# A minibinder for an HTH asnC-type domain protein

The binder covered a helix and a neighboring strand on the HTH asnC-type domain-containing protein from Acidiplasma aeolicum, a surface that mixes lysines and an arginine with aromatic and aliphatic side chains.

Target sequence: MWEDILSGVLDETDIKILNLLLENGRMSDKSIGDLLKMSKSAIRARRLRLQENGYIKFIGLLVLQNLNLTYIDLLIKIKGSVNHNYIDELFDFIENNDHIYEITEYVGDYDFLIRIFDKNLLKVKRDVYNVIHKFDIIEKYKIMIAAKSHKAWGIKLS

Starting binder, 63 residues: MKELIKKVEKLLKELGLDYEFDEKNNSFTVPASQVTELSWDKINEYPVAIIEYEKGLITFELR

The two are predicted to dock like this:
């Protein structure tokens, strides 16, 4: 799959490295080199460039539902007359709020999807209220409670 | 559900909120200007599954 999709975007060696890391993000440069018959240093150089270009990131992901944490998806539409400086303030607030797990900008009826989590439903709904009323820039919004995530970030969760 | 609707309706009256009930969706629509942090918290103690806002109105849909 990735060979077909990424052909012409990344070279064949980088695609092979990515395939191994997508299966096991903790695989060492030595182990990858052994599998691909390349030196540890050659793998390291390629991996670092892939990271610097932002094509791959190595993070620990919390599976929120397995920790009995609750999350809500908040869709918002920003008022058409809002100054871009206020939008930057909203982004700074959202990016610094540890309860906000994801934000995605959309083209369409809503401008952003924001995923907010907390230890229980009442707390997360309160967090949403505070986000909405922190800034008087929202034209409309919709809140949907997450019941169960079956697949996220390309990973089956259920 | 009918008991839940009655309880929420009583709460909205006690809070002094204007509302319109939609039987098709089991939802209450309230002027956003009347909703405070306190009334938001109290309404959300009930099983509100969807909350929408548009044109000055907040709709709380029960499941």
């Amino acid at each position: 799959m990735w060979e077909d999709i990424l052909s012409g975007v990344l070279d064949e060696t980088d695609i092979k490295i990515l395939n191994l890391l997508l299966e096991n993000g903790r695989m060492s440069d030595k182990s990858i080199g052994d599998l691909l018959k390349m030196s540890k240093s050659a793998i390291r150089a390629r991996r670092l460039r892939l990271q610097e270009n932002g094509y791959i990131k190595f993070i620990g992901l919390l599976v929120l539902q397995n920790l009995n944490l609750t999350y809500i998806d908040l869709l918002i539409k920003i008022k058409g007359s809002v100054n871009h400086n206020y939008i930057d303030e909203l982004f700074d607030f959202i990016e610094n709020n540890d309860h906000i797990y994801e934000i995605t900008e959309y083209v369409g009826d809503y401008d952003f999807l924001i995923r907010i989590f907390d230890k229980n439903l009442l707390k997360v709904k309160r967090d949403v209220y505070n986000v909405i009323h922190k800034f008087d820039i929202i034209e409309k919004y919709k809140i949907m409670i997450a019941a169960k995530s079956h697949k996220a970030w390309g990973i089956k969760l259920s | 559900m009918k008991e839940l609707i009655k309880k929420v309706e009583k709460l909205l009256k006690e809070l002094g909120l204007d509302y319109e009930f939609d039987e098709k969706n089991n939802s209450f629509t309230v002027p956003a200007s009347q909703v405070t942090e306190l009334s938001w918290d109290k309404i959300n103690e009930y099983p509100v599954a969807i909350i929408e806002y548009e044109k000055g109105l907040i709709t709380f849909e029960l499941r």

The binder's second helix lay against the target's Leu122, Lys125, Arg126 and Tyr129, while its third strand paired with the target strand around Tyr141 and Ile143. All structures and binding effects here were computed rather than measured, and they may be mistaken. Mutations always refer to the binder.

## Round 1: D41W and Y53T

The binder's Asp41 formed a salt bridge with the target's Arg126. Tyr53 rested against target Glu139, Lys140 and Tyr141, pairing backbones with the last. The predicted effect on binding was unfavorable, and the starting design stayed. The variant could not be placed reliably. Losing a charge pair, a broad aromatic contact or both may have been responsible.

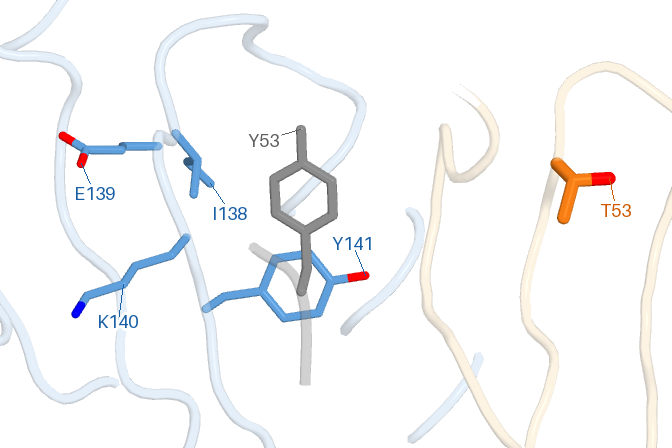
Y53T overlaid on the earlier pose near target Glu139, Lys140 and Tyr141, with the old side chain gray, the new one orange and target residues blue. These views use one predicted model apiece and draw its polar contacts as dashes; only those that persist from model to model count as bonds in the text.

## Round 2: L38S and N44V

In the binder's second helix, Leu38 had no consistent target contact, while Asn44 touched and hydrogen-bonded to target Lys125. The pair gave a better predicted binder, and both were kept. Ser38 also made no lasting contact. Val44 leaned on Lys125 and bonded to it through the backbone. Elsewhere, binder Glu45 gained a salt bridge to Arg126, Tyr46 a backbone hydrogen bond to Lys125, and Ile50 contact with Lys142. Valine may suit lysine's hydrocarbon stem, though neither mutation was tested alone.

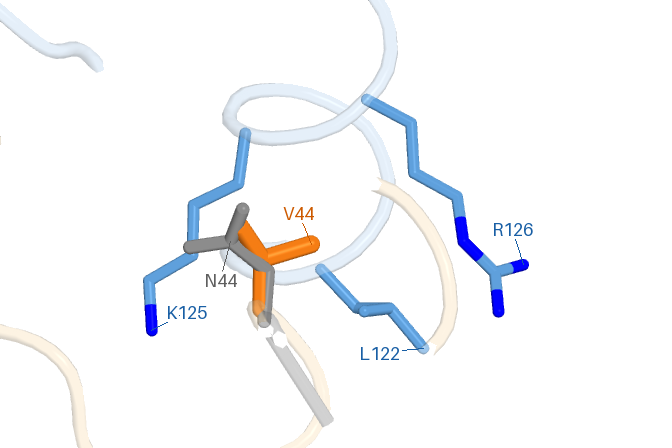
N44V beside target Leu122, Lys125 and Arg126.

## Round 3: E54L and I58V

Binder Glu54, in the third strand, lay against target Lys140, and Ile58, in the fourth, grazed Tyr141. This pair was predicted to impair binding severely and was dropped. No dependable pose emerged. Leucine may have been a poor neighbor for the charged lysine, although the two mutations were not separated.

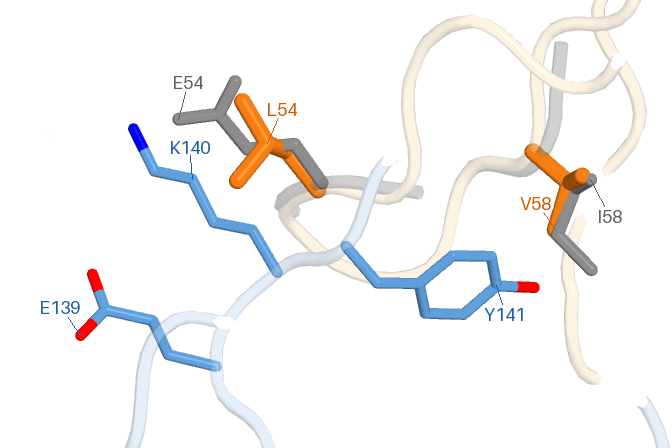
E54L and I58V overlaid on the earlier pose near target Glu139, Lys140 and Tyr141.

## Round 4: I50T and I58V

The binder's Ile50 sat against target Lys142, with Ile58 still at the fringe of Tyr141. Carrying both mutations, the modelled complex appeared more stable, and it became the best design so far. Thr50 only brushed Ile143, and Val58 kept the faint Tyr141 contact, so the contacts did not explain the gain. Valine's acceptance here cast suspicion on E54L in round 3.

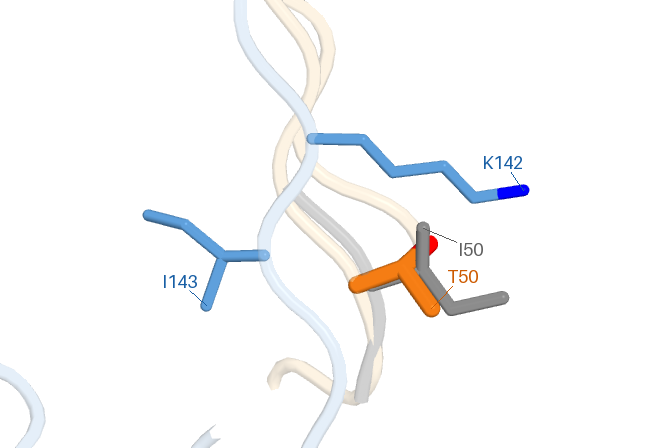
I50T beside target Lys142 and Ile143.

## Round 5: D41I and E45V

Binder Asp41 now rested on target Arg126, while Glu45 touched Leu122 and formed a salt bridge with that arginine. For this variant, expected binding was far weaker than for the best design so far. It was discarded, with its position on the target uncertain. Replacing both acids probably left Arg126 poorly compensated, and beta-branched residues also tend to destabilize helices.

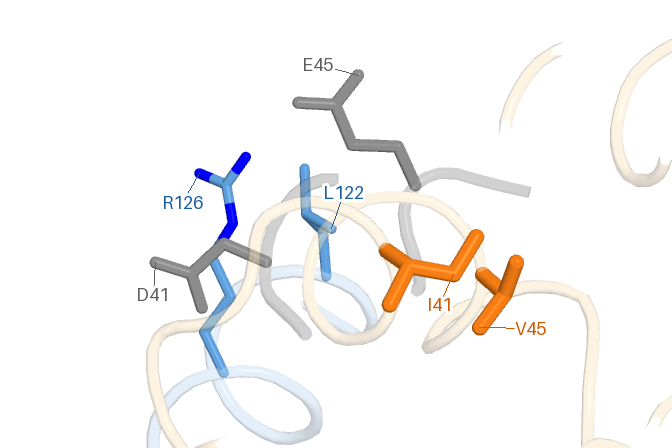
D41I and E45V overlaid on the earlier pose near target Leu122 and Arg126.

## Round 6: P47K and I51R

Pro47, in a binder loop, skimmed target Lys125. Ile51 joined target Ile143 through both backbone pairing and side-chain contact. The computed effect was strongly unfavorable, and neither mutation was retained. No trustworthy complex resulted. Arginine plausibly disrupted a nonpolar contact, and both changes brought positive charge toward an already basic surface.

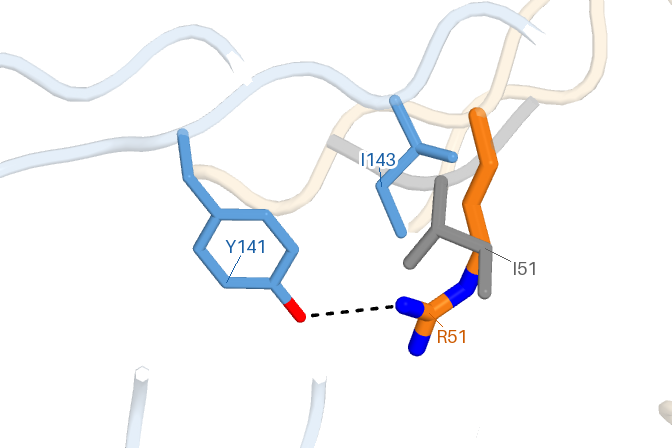
I51R beside target Tyr141 and Ile143.

## Round 7: Y53D and E54N

Binder Tyr53 covered target Glu139 through Tyr141, and Glu54 touched Lys140. The result was a much worse predicted binder, which was set aside. It had no well-defined pose. Both replacements are short and poor at forming strands, so they may have loosened the pairing with the target.

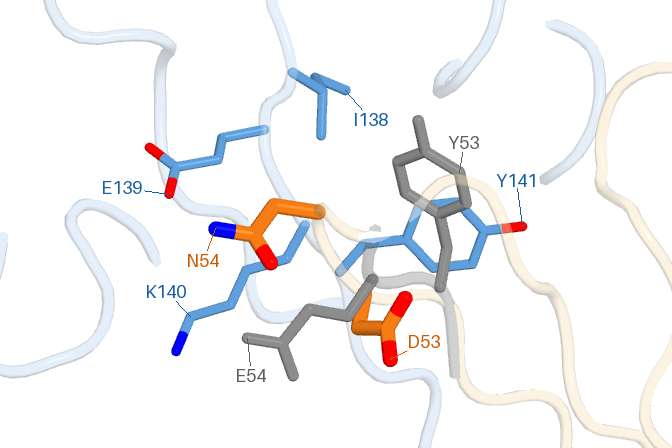
Y53D and E54N overlaid on the earlier pose near target Glu139, Lys140 and Tyr141.

## Round 8: E37K

The binder's helical Glu37 lay on target Tyr129 and made a backbone hydrogen bond to it; its initial salt bridge with Arg126 had already disappeared. E37K improved predicted binding and was carried forward. Lys37 preserved both Tyr129 contacts and added a hydrogen bond to the backbone of Arg126, while binder Asp41 gained a backbone hydrogen bond to that residue. Lysine can donate to a backbone carbonyl, which glutamate cannot, and this likely helped despite the nearby positive charge.

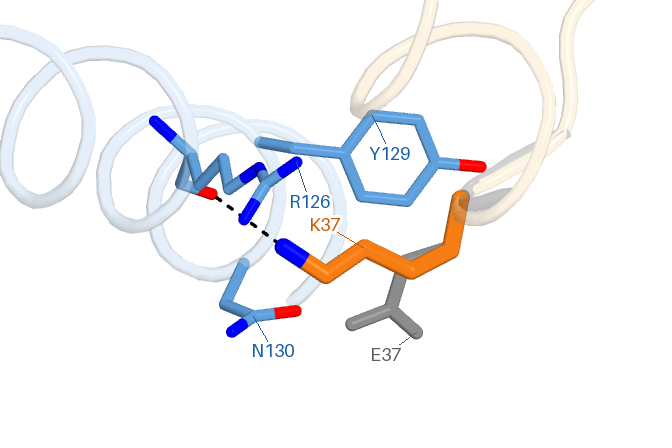
E37K beside target Arg126, Tyr129 and Asn130.

## Round 9: V48F and E54Q

Val48, in the binder loop, lightly touched target Lys125 and Ile145, and Glu54 leaned on Lys140. With these mutations, the modelled complex appeared about as stable as the best design so far, which stayed in place. Phe48 merely grazed Ile145, and Gln54 retained the Lys140 contact. The ring apparently found little to grip, and position 54 seemed to accept a neutral side chain of similar length.

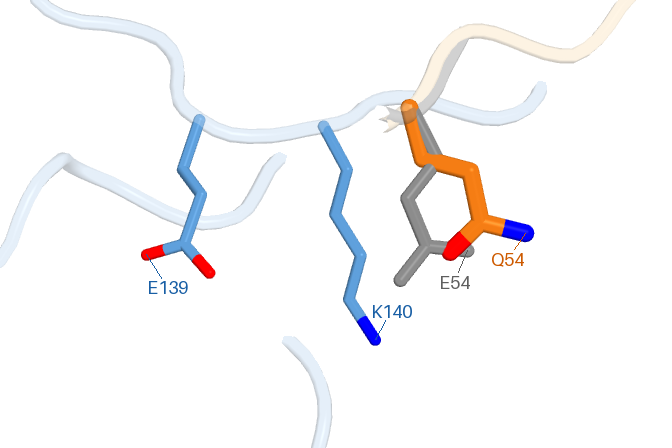
E54Q beside target Glu139 and Lys140.

## Round 10: K37E and D41E

Binder Lys37 and Asp41 both hydrogen-bonded to target Arg126, with Lys37 also resting on Tyr129. Binding was expected to be weaker for this variant, and it was not adopted. Glu37 held on to Tyr129 and Glu41 still touched Arg126, but both hydrogen bonds to the arginine vanished. Undoing round 8 could account for this, leaving the share of D41E unclear.

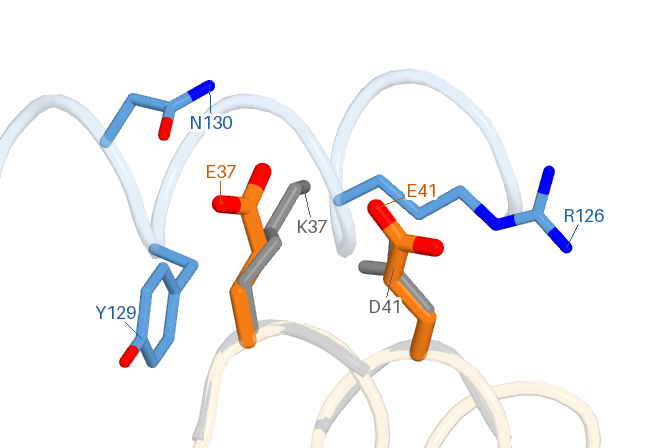
K37E and D41E beside target Arg126, Tyr129 and Asn130.

## Round 11: E54P and V58E

The binder's Glu54 contacted target Lys140, and Val58 just reached Tyr141. The predicted effect was heavily unfavorable, so both were left behind. No credible arrangement was found. Proline lacks a backbone amide hydrogen and may have distorted the strand, while glutamate may have put charge where the binder needed a nonpolar residue.

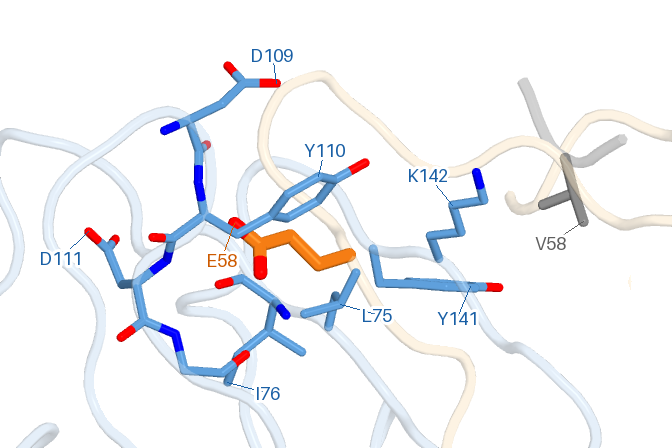
V58E overlaid on the earlier pose near target Tyr110, Phe112, Tyr141 and Lys142.

## Round 12: W40F and E52K

Binder Trp40 nestled against target Val128, Tyr129 and Ile143 and hydrogen-bonded to the backbone of Lys125. Glu52 formed a salt bridge with Lys142. Together the mutations made a far worse predicted binder and were rejected. The pose was unresolved. Phenylalanine lacks tryptophan's hydrogen-bond donor, and Lys52 would face a like charge, so either could have done the damage.

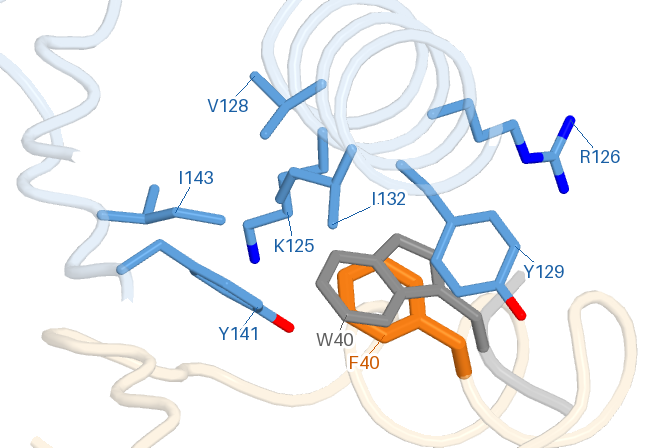
W40F among target Lys125, Val128, Tyr129 and Ile143.

## Round 13: K37A and I51L

The binder's Lys37 linked target Arg126 and Tyr129, and Ile51 paired with Ile143. This combination sharply impaired predicted binding and went no further. The variant lacked a convincing pose. Alanine cannot make lysine's side-chain hydrogen bond, and leucine, though equally nonpolar, favors strands less than isoleucine. Either loss may have mattered.

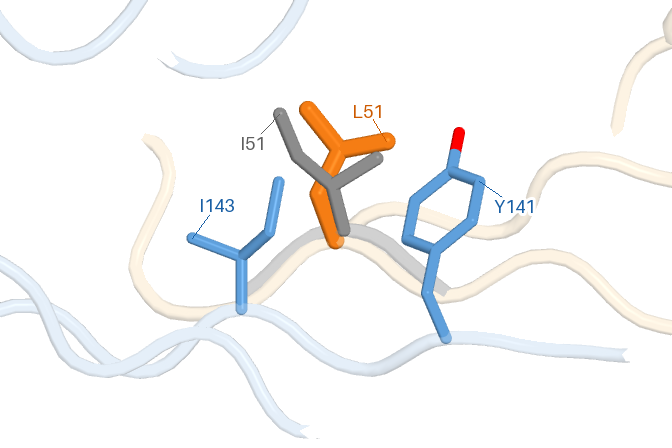
I51L beside target Tyr141 and Ile143.

## Round 14: D41E and Y53R

Binder Asp41 touched and hydrogen-bonded to target Arg126, while Tyr53 spanned Glu139 through Tyr141. The modelled complex appeared less stable than the best design so far, which was retained. Arg53 kept the Tyr141 contacts and bonded to the backbone of Ile138 but gave up Glu139 and Lys140. Binder Glu54 gained a salt bridge with Lys140, yet Glu41 and Lys37 made no hydrogen bonds to Arg126. The new polar contacts apparently failed to offset these losses.

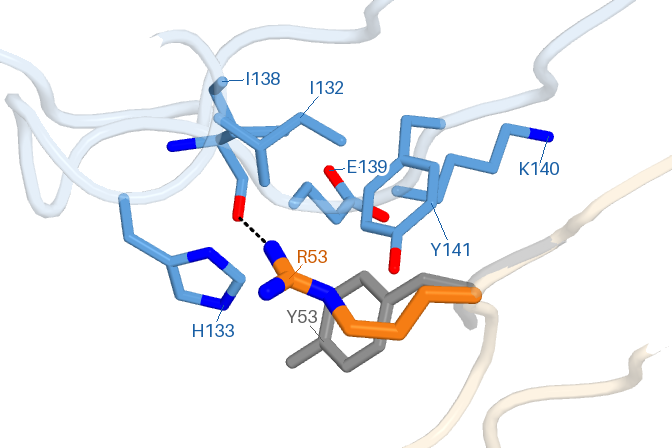
Y53R beside target Ile138, Glu139, Lys140 and Tyr141.

## Round 15: L62F

Leu62, in the binder's fourth strand, had no persistent contact with the target. For L62F, expected binding was stronger than for the best design so far, and the mutation was kept. Phe62 also stayed off the target, but binder Val48 now settled against Lys125. The larger ring may have adjusted the binder's internal packing, an indirect effect that the contacts could not establish.

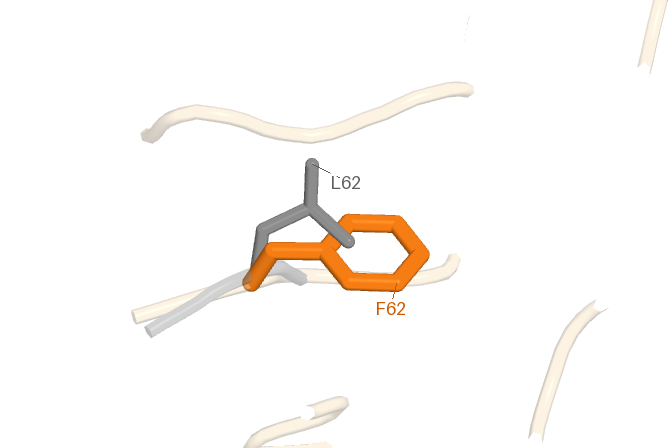
L62F, with no target residue close enough to be drawn.

## Round 16: A49K and E54Q

Ala49, in the binder's third strand, skirted target Ile143, Met144 and Ile145, and Glu54 lay on Lys140. The computed effect on binding was unfavorable, and the pair was dropped. Lys49 only brushed the two isoleucines, and Gln54 still met Lys140. Binder Thr50 gained a hydrogen bond to the backbone of Ile143, but Trp40 lost contact with Val128. Since E54Q seemed tolerated in round 9, lysine beside this nonpolar stretch was the likelier cause.

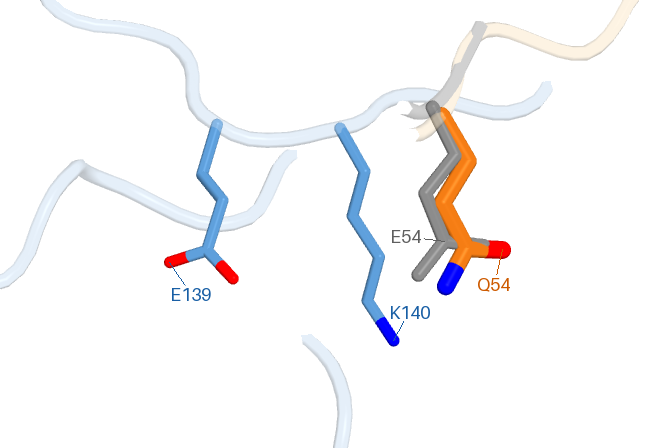
E54Q beside target Glu139 and Lys140.

## The resulting design

The best design overall came from round 15 and carried E37K, L38S, N44V, I50T, I58V and L62F. It was predicted to bind far better than the starting design, with a confidently modelled interface.

Final binder: MKELIKKVEKLLKELGLDYEFDEKNNSFTVPASQVTKSSWDKIVEYPVATIEYEKGLVTFEFR

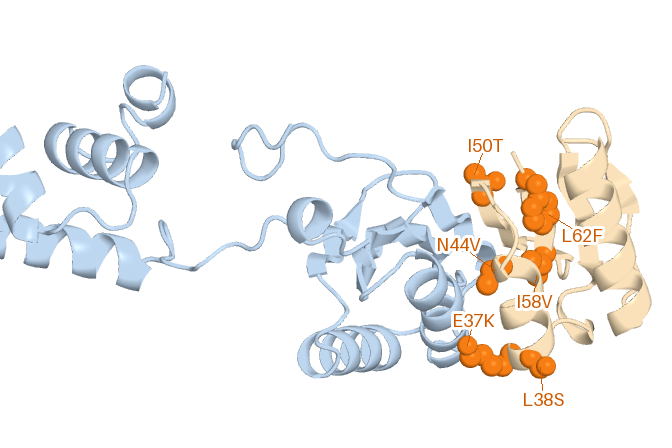
The whole final complex, with the target pale blue, the binder pale orange and side chains that differ from the start as orange spheres.

## What this target wants

Along the target helix, the predictions favored lysine at binder position 37, reaching the Arg126 backbone, and tryptophan at 40, bonding to the Lys125 backbone while covering Val128, Tyr129 and Ile143. They also favored acidic Asp41 and Glu45 near Arg126, and valines at 44 and 48 against Lys125.

Along the target strand, they favored backbone pairing through nonpolar Ile51 and aromatic Tyr53, with Glu52 opposite Lys142 and a long polar side chain at 54 beside Lys140. Away from the interface, phenylalanine at 62 helped the modelled complex.

The predictions argued against stripping the acids near Arg126, adding positive charge at 49, 51 or 52, and placing short polar residues or proline at 53 and 54. Only E37K and L62F were tested singly, so the other preferences remain inferences from contacts and paired mutations.